User: How does an antibody grip a patch of helices and loops where acidic and basic side chains sit close together? My target is a DUF4440 domain-containing protein from Cytophagales.

Target: MRHLLCLIVLLALAQSSMAQTAADRQEVLGILKRQNNDWNAGRVEQFMVGYWPSDSLTFVGKAGITYGYAATLANYKKRYPDRASMGTLAFTILKVDFPGPNVAYVIGKWHLTRPQIGDVGGHFTLLWRKINGRWLIVSDHSS

Starting Fv: VH: QITLKESGPTLVKPTQTLTLTCTFSGFSLTTIRVGFSWIRQPPGKALEWLALIWWDGSTDNNPSLKSRLTVTKDTSKNQVVLTMTNMDPVDTATYYCARTYYGYYFDYWGQGTLVTVSS VL: DIQMTQSPSSLSTSVGDRVTITCRASQGIYVFVAWYQQKPGKAPKLLIYEASKLQSGVASRFSGSGSGTDFTFTISSLQPEDVATYFCQQDFEYPLTFGQGTKLEIK

Computed backbone of the complex, before any changes:
Amino acid sequence: MRHLLCLIVLLALAQSSMAQTAADRQEVLGILKRQNNDWNAGRVEQFMVGYWPSDSLTFVGKAGITYGYAATLANYKKRYPDRASMGTLAFTILKVDFPGPNVAYVIGKWHLTRPQIGDVGGHFTLLWRKINGRWLIVSDHSS
Amino acid sequence: QITLKESGPTLVKPTQTLTLTCTFSGFSLTTIRVGFSWIRQPPGKALEWLALIWWDGSTDNNPSLKSRLTVTKDTSKNQVVLTMTNMDPVDTATYYCARTYYGYYFDYWGQGTLVTVSS
Amino acid sequence: DIQMTQSPSSLSTSVGDRVTITCRASQGIYVFVAWYQQKPGKAPKLLIYEASKLQSGVASRFSGSGSGTDFTFTISSLQPEDVATYFCQQDFEYPLTFGQGTKLEIK
Repeated sequence: MRHLLCLIVLLALAQSSMAQTAADRQEVLGILKRQNNDWNAGRVEQFMVGYWPSDSLTFVGKAGITYGYAATLANYKKRYPDRASMGTLAFTILKVDFPGPNVAYVIGKWHLTRPQIGDVGGHFTLLWRKINGRWLIVSDHSS
Repeated sequence: QITLKESGPTLVKPTQTLTLTCTFSGFSLTTIRVGFSWIRQPPGKALEWLALIWWDGSTDNNPSLKSRLTVTKDTSKNQVVLTMTNMDPVDTATYYCARTYYGYYFDYWGQGTLVTVSS
Repeated sequence: DIQMTQSPSSLSTSVGDRVTITCRASQGIYVFVAWYQQKPGKAPKLLIYEASKLQSGVASRFSGSGSGTDFTFTISSLQPEDVATYFCQQDFEYPLTFGQGTKLEIK
């Protein structure tokens, strides 16, 4: 009786954890897809909605580290001031990992198709945290 | 205590322009990631999203209504304004303003105002 | 445009019963579904966002689940004050679209 009850509880806990991980994975992937769509609609501010709205956000690029949501948004606007420079974005997701229940790690590629000024692309790694029940990008390293 | 309240005419003749104002309190239009939408509901029918204006002034309109819609905001008056041109009896509905914060779902709604379009 | 199809269109059940309403999206929308309650003459009230997250101040008898195209809204034990029309909404892409509603009544 005691061993069967323990097994039933363990099975229930495993099923609950698998369901939560599946939902979390769908949230993270969906945010990335919506971000891709917002970029392609020319909406840089909406593209930023997935980022942690905090002075503690970090973005690491070729020129070094940027601290804070506002500074990161300003850099995107400066780097991509018009539709020609924004181009058409495609993400390729290479890895999605959940090291903990409130932590996600994503590796991917980005590509901008820009017929008039030439294509650019690279890789990114994204650290995500679940903050107040929502998955947010807290650190972005793109190169 | 966030509140939103719609105001404007309740009767409009076909071809006229409808102007509705949403006055809100307890929140700032300039808060990053806040958006305000206009949503309508014809009697006995589903809700229809009309337009959205973000904290930075950028807008998104329902493509089915194309250039009929203009949404603006007045931060100093805490107001968001919908202008809808060339009204038709099919546009008879209750019009709501609603708020979003992070995401595209609506956490606060006004009480709604019924706009009837008839001769 | 993404169509949201609710089932059933109306439902009549008893106080204390479990209520289940479904919503199907015409394409994959990950978890980007919200559920609203609307009482006669009133504005909609947000209950569930991002498929399964309970809005602050909403009773715990309300829940949601699903991902991709198929979503479920549940009231675990129907109360008299839950008589209303319920709508799903996708918030994945513009135009934002709503289901046609499910009218819930008590027998």

Reply: It has to accommodate both charge and shape. All structures and outcomes here come from computation, not measurement. Numbering is sequential along each chain, and each round is compared with the reference, the best design so far.

User: Heavy-chain Tyr102 rests against target Val49, Arg134 and Leu136. Is the binder worse after Tyr102Arg?

Reply: Yes, it is predicted to bind far worse. The arginine gains a backbone hydrogen bond to target Arg134, but leaves Val49 and brings two positive charges together, which probably repel.

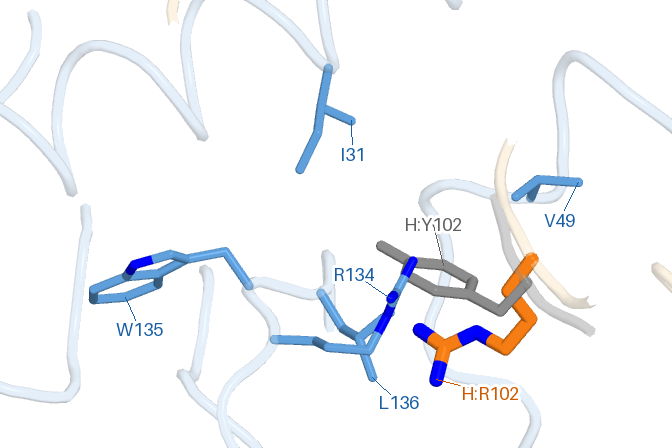
Heavy-chain Tyr102Arg, old side chain gray and new orange, with target Val49, Arg134 and Leu136 in blue. Dashes in these pictures mark polar contacts in a single prediction; the description keeps to bonds found in a majority of the models.

User: Light-chain Asp91 makes a salt bridge and a backbone hydrogen bond with target Arg34. Does Asp91Trp strengthen binding?

Reply: No, predicted binding gets much weaker. Tryptophan loses both bonds and only grazes that arginine, apparently offering little in exchange here.

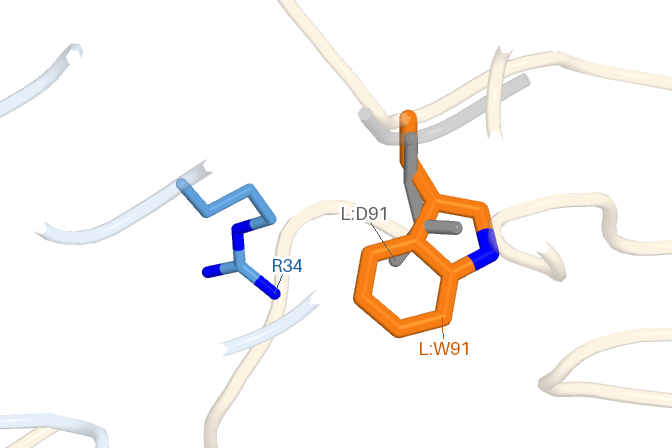
Light-chain Asp91Trp with target Arg34.

User: Heavy-chain Asp56 lies against target Glu45. Should I prioritize Asp56Thr?

Reply: Yes, predicted binding rises greatly, and this becomes the reference. Threonine hydrogen-bonds to target Glu45, likely replacing repulsion between two acids with attraction. Nearby, heavy-chain Trp54 gains a hydrogen bond to target Gln46.

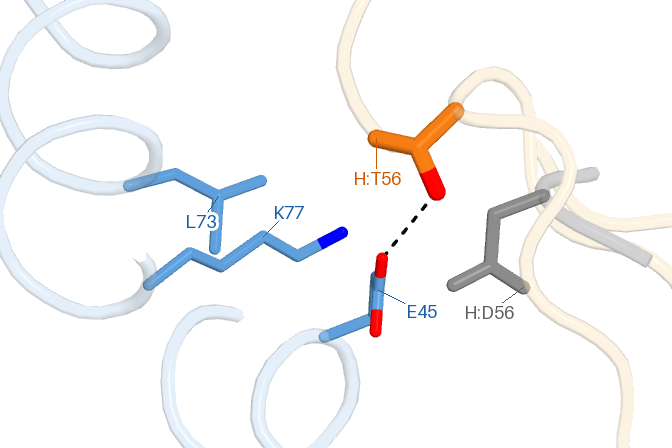
Heavy-chain Asp56Thr with target Glu45, Leu73 and Lys77.

User: Heavy-chain Ile32 touches target Tyr69. Does Ile32Leu sacrifice binding strength?

Reply: No, modelled strength is preserved. Leucine meets the same ring, so either hydrophobic shape seems adequate. The reference keeps isoleucine.

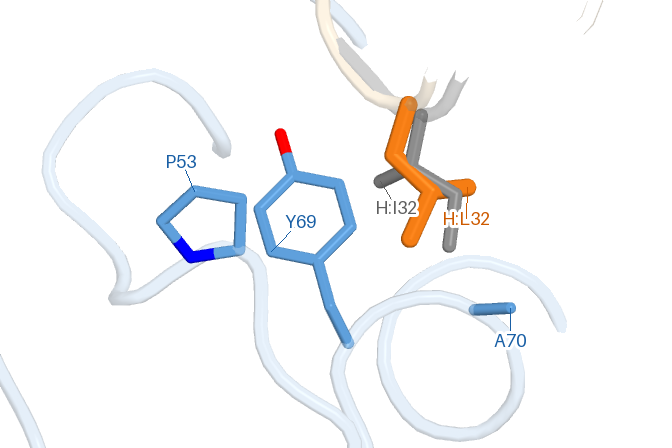
Heavy-chain Ile32Leu with target Pro53 and Tyr69.

User: Light-chain Phe32 covers target Gly30, Ile31 and Arg34. What is the impact of Phe32Tyr?

Reply: Computed binding strength decreases sharply. Tyrosine hydrogen-bonds to the backbone of target Glu27 and Ile31, but heavy-chain bonds to target Gln46 and Lys77 disappear. Fitting the hydroxyl against the helix may shift the antibody.

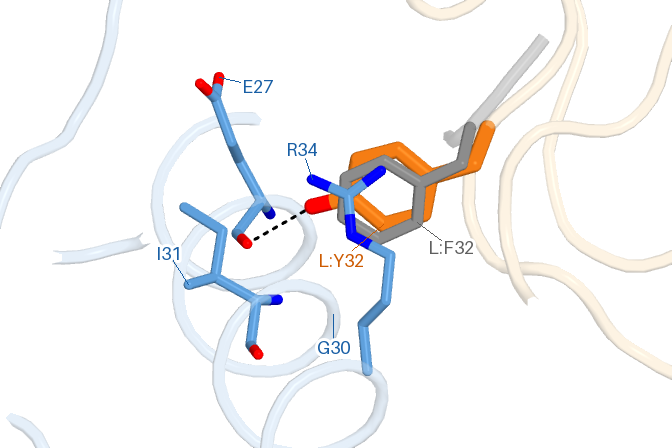
Light-chain Phe32Tyr with target Glu27, Gly30, Ile31 and Arg34.

User: Heavy-chain Thr56, Tyr102 and Tyr104 contact target Glu45, Arg134 and Asp38 respectively, and light-chain Phe32 meets target Arg34. Is the binder worse after heavy-chain Thr56Leu, Tyr102Arg and Tyr104His plus light-chain Phe32Arg?

Reply: Yes, it is expected to bind far worse. Hydrogen bonds to target Glu45 and Asp38 go, and the new arginines face target Arg134 and Arg34. Repulsion plausibly contributes, though no mutation is isolated here.

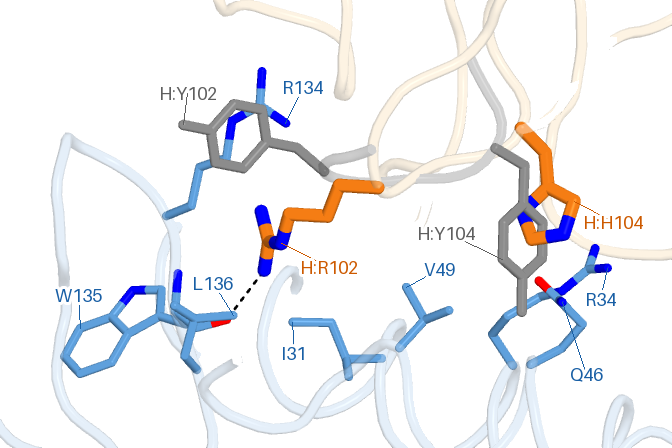
Heavy-chain Tyr104His and Tyr102Arg with target Arg34, Val49 and Arg134.

User: Heavy-chain Tyr104 and Tyr105 bond to target Asp38 and Arg134, light-chain Asp91 pairs with target Arg34, and heavy-chain Thr30 has no lasting contact. Do heavy-chain Thr30Ser, Tyr104Arg and Tyr105Phe plus light-chain Asp91Glu strengthen binding?

Reply: No, predicted binding stays about the same, and the reference stands. Phenylalanine loses the hydrogen bond, and glutamate keeps only the backbone bond. New salt bridges may compensate, joining heavy-chain Arg104 to target Asp38 and light-chain Glu50 to target Arg134.

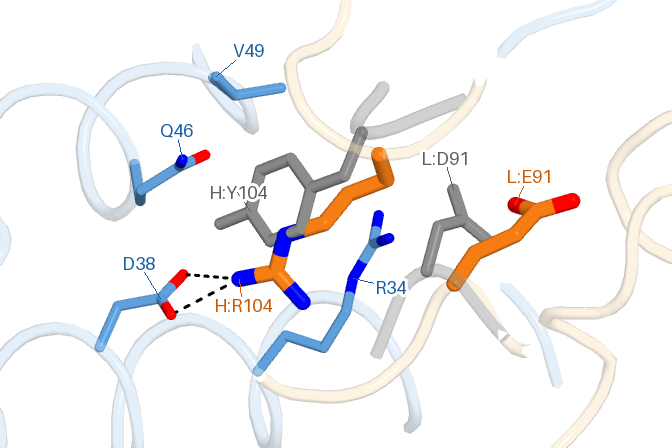
Heavy-chain Tyr104Arg and light-chain Asp91Glu with target Arg34 and Asp38.

User: Heavy-chain Thr56 and Asp60 engage target Glu45 and Arg43. Light-chain Tyr30 lies over target Leu29, Gly30 and Lys33, and light-chain Tyr94 over target Arg43 and Gln46. Should I prioritize heavy-chain Thr56Arg and Asp60Ala with light-chain Tyr30Leu and Tyr94Arg?

Reply: No, predicted binding falls steeply. The antibody cannot be placed reliably, so contacts cannot explain the loss.

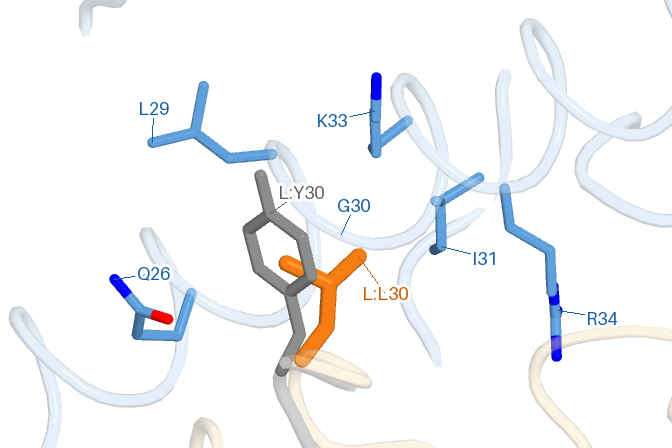
Light-chain Tyr30Leu, overlaid on the reference pose, with target Leu29, Gly30 and Lys33.

User: Light-chain Val31 skims target Gln26 and Glu27. Does changing it with three of those same positions, as heavy-chain Asp60Arg plus light-chain Tyr30Asp, Val31Lys and Tyr94Gln, sacrifice strength?

Reply: Yes, much of the predicted strength is lost. An arginine facing target Arg43 could repel it, but without a dependable pose that is conjecture.

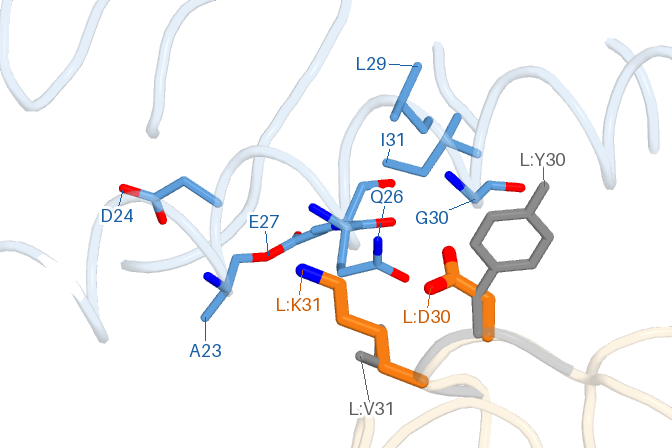
Light-chain Tyr30Asp and Val31Lys, overlaid on the reference pose, with target Gln26, Glu27 and Gly30.

User: Light-chain Asp91 still pairs with target Arg34. What is the impact of Asp91Trp on the current reference?

Reply: Computed strength is essentially unaffected, so aspartate stays. This time tryptophan lies against target Arg34, and light-chain Tyr94 gains a hydrogen bond to target Gln46. These may offset the lost bonds: a mutation's cost can depend on its background.

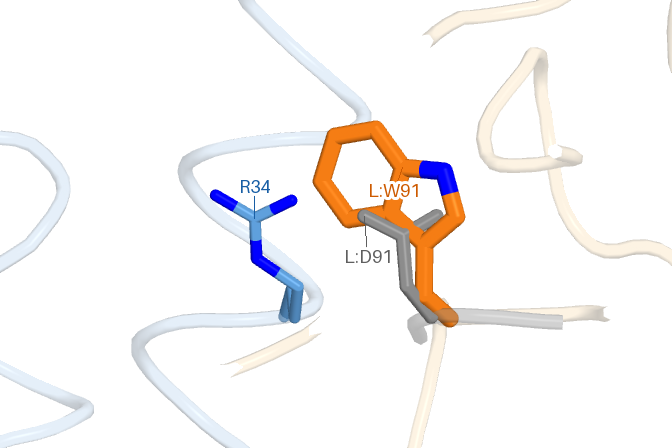
Light-chain Asp91Trp with target Arg34.

User: Heavy-chain Tyr102 and light-chain framework Tyr49 touch target Arg134, heavy-chain Thr56 bonds to target Glu45, and light-chain Tyr30 covers target Gly30. Is the binder worse after heavy-chain Thr56Glu and Tyr102Thr plus light-chain Tyr30Lys and Tyr49Pro?

Reply: Yes, it is predicted to bind far worse, with no trustworthy pose. An acid beside target Glu45 and a framework proline are both suspects, but neither can be singled out.

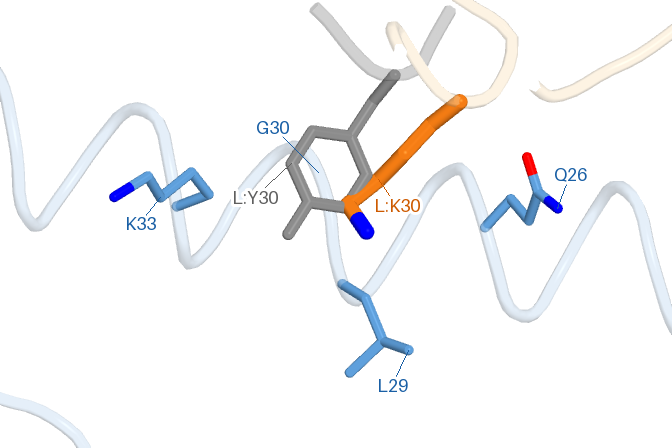
Light-chain Tyr30Lys with target Gln26, Leu29, Gly30 and Lys33.

User: Heavy-chain Leu52 grazes target Gln46, heavy-chain Ser58 bonds to target Glu45 and Lys77, and heavy-chain Tyr104 to target Asp38 and the Gln46 backbone. Do Leu52Phe, Ser58Lys and Tyr104Phe strengthen binding, together with light-chain Tyr30Met over target Leu29, Gly30 and Lys33?

Reply: No, modelled binding gets weaker. Heavy-chain Phe104 retains most of its packing, but it and heavy-chain Lys58 lack those hydrogen bonds, while methionine reaches only target Gly30. Any of these losses could contribute.

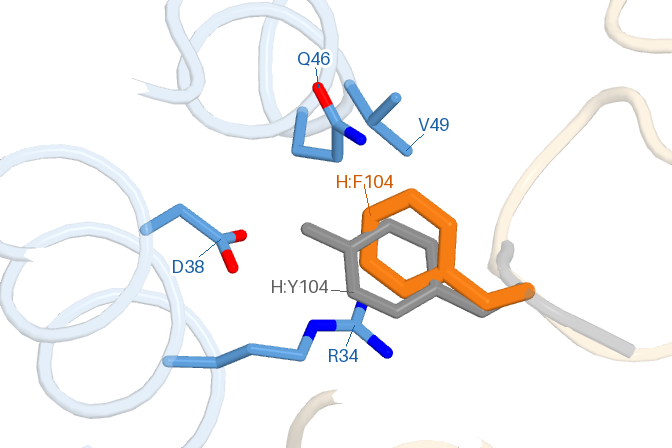
Heavy-chain Tyr104Phe with target Arg34, Asp38, Gln46 and Val49.

User: Heavy-chain Arg33 bonds to the backbone of target Val49 and Tyr51, and heavy-chain Trp54 meets target Glu45 and Gln46. Light-chain Asp91 pairs with target Arg34, and light-chain Glu93 brushes target Asn37. Should I prioritize heavy-chain Arg33Val and Trp54Leu with light-chain Asp91Glu and Glu93Asp?

Reply: Yes, predicted binding rises, and all four enter the reference. Valine touches target Pro53, leucine keeps tryptophan's neighbours, and glutamate retains the backbone bond. Light-chain Asp93, although near target Asp38, forms a salt bridge with target Arg43, as light-chain Glu50 does with target Arg134. These pairs may help, but the credit belongs to the set.

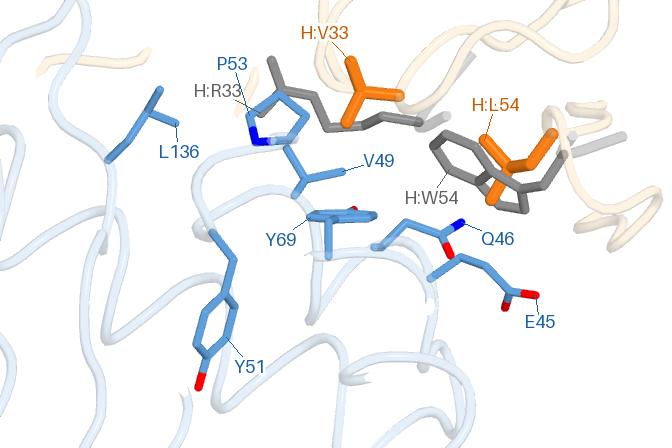
Heavy-chain Arg33Val and Trp54Leu with target Glu45, Gln46 and Pro53.

User: Heavy-chain Ile32 and Trp55 touch target Tyr69, heavy-chain Tyr104 bonds to target Asp38, and light-chain Tyr94 meets target Arg43 and Gln46. Do heavy-chain Ile32Met, Trp55Leu and Tyr104Ala plus light-chain Tyr94Phe sacrifice strength?

Reply: Yes, predicted strength drops. Methionine and phenylalanine keep those contacts, but leucine loses hold and alanine hardly reaches target Arg34. Removing two large rings probably leaves the interface less well filled.

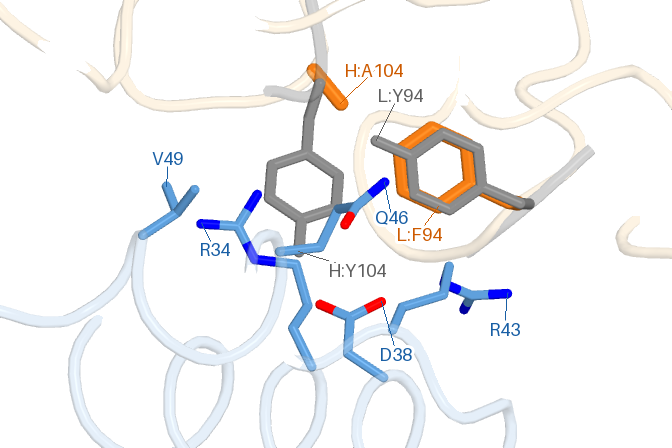
Light-chain Tyr94Phe and heavy-chain Tyr104Ala with target Arg34, Asp38 and Arg43.

User: Light-chain Tyr30 spans target Gln26, Leu29, Gly30 and Lys33. What is the impact of Tyr30Phe?

Reply: Expected binding is about the same. Phenylalanine covers the same residues, suggesting the hydroxyl is dispensable. The reference keeps tyrosine.

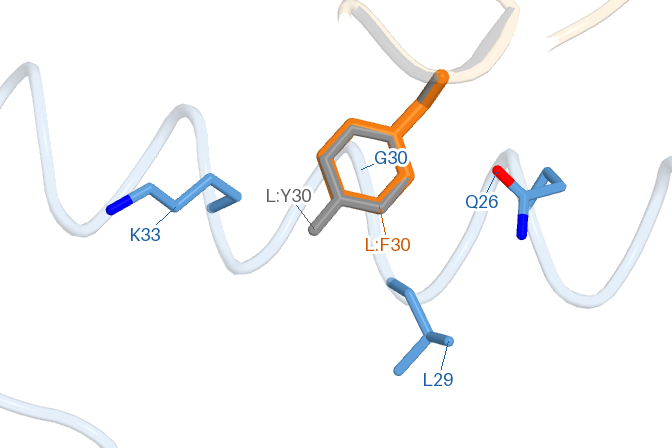
Light-chain Tyr30Phe with target Gln26, Leu29, Gly30 and Lys33.

User: Among heavy-chain residues, Ser58 skims target Glu45, Thr100 has no stable partner, Tyr102 touches target Val49 and Arg134, and Tyr104 bonds to target Asp38. Is the binder worse after Ser58Ala, Thr100Glu, Tyr102Leu and Tyr104Arg?

Reply: No, it is predicted to bind similarly, and the reference stands. Leucine rests on target Pro53 and Arg134. Arginine pairs with target Asp38, perhaps balancing its closeness to target Arg34 and Arg43.

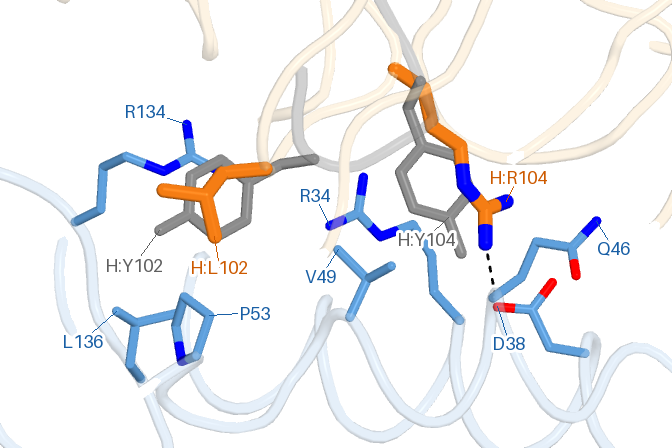
Heavy-chain Tyr104Arg and Tyr102Leu with target Asp38, Pro53 and Arg134.

User: Heavy-chain Leu54 and Thr56 meet target Glu45, heavy-chain Asp60 pairs with target Arg43, and light-chain Glu50 sits by target Arg134 and Glu27. Do heavy-chain Leu54Ser, Thr56His and Asp60Gln plus light-chain Glu50Thr strengthen binding?

Reply: No, computed binding stays about level. Salt bridges go, but histidine bonds to target Lys77 and touches Leu73, and an acid beside target Glu27 is removed. The effects may cancel.

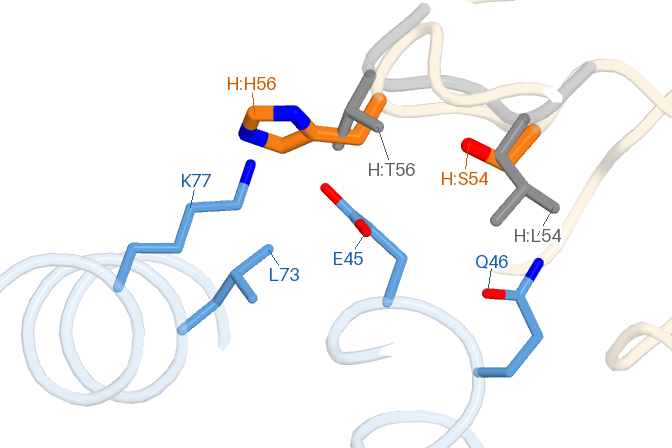
Heavy-chain Thr56His and Leu54Ser with target Glu45, Gln46, Leu73 and Lys77.

User: Which design ranks highest overall?

Reply: The one carrying heavy-chain Arg33Val, Trp54Leu and Asp56Thr with light-chain Asp91Glu and Glu93Asp. It is predicted to bind far better than the start, with a confidently modelled interface.

Final Fv: VH: QITLKESGPTLVKPTQTLTLTCTFSGFSLTTIVVGFSWIRQPPGKALEWLALILWTGSTDNNPSLKSRLTVTKDTSKNQVVLTMTNMDPVDTATYYCARTYYGYYFDYWGQGTLVTVSS VL: DIQMTQSPSSLSTSVGDRVTITCRASQGIYVFVAWYQQKPGKAPKLLIYEASKLQSGVASRFSGSGSGTDFTFTISSLQPEDVATYFCQQEFDYPLTFGQGTKLEIK

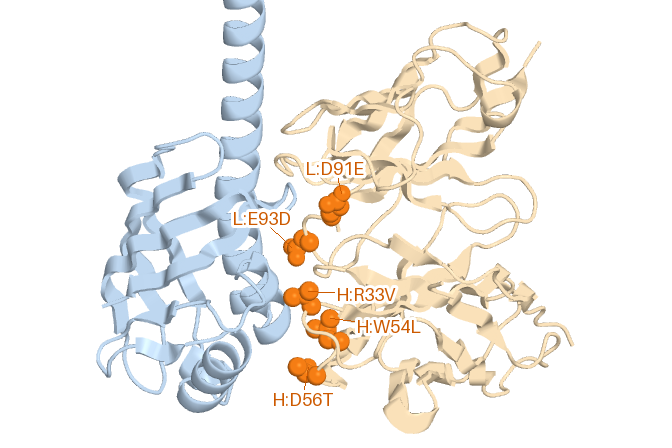
The final complex, target pale blue and binder pale orange, with side chains that differ from the start as orange spheres.

User: What does this target want from a binder?

Reply: The predictions most clearly favor a neutral hydrogen-bonding residue at heavy-chain 56, beside target Glu45, and phenylalanine at light-chain 32, against the helix. Either tyrosine or phenylalanine suits light-chain 30.

Less certainly, the combined mutations favor tyrosine or leucine at heavy-chain 102, tyrosine or arginine at heavy-chain 104 to reach target Asp38, and perhaps an acid at light-chain 93 for target Arg43.

The predictions argue against aspartate at heavy-chain 56, arginine at heavy-chain 102, a hydroxyl on light-chain Phe32, and stripping several contacting rings at once.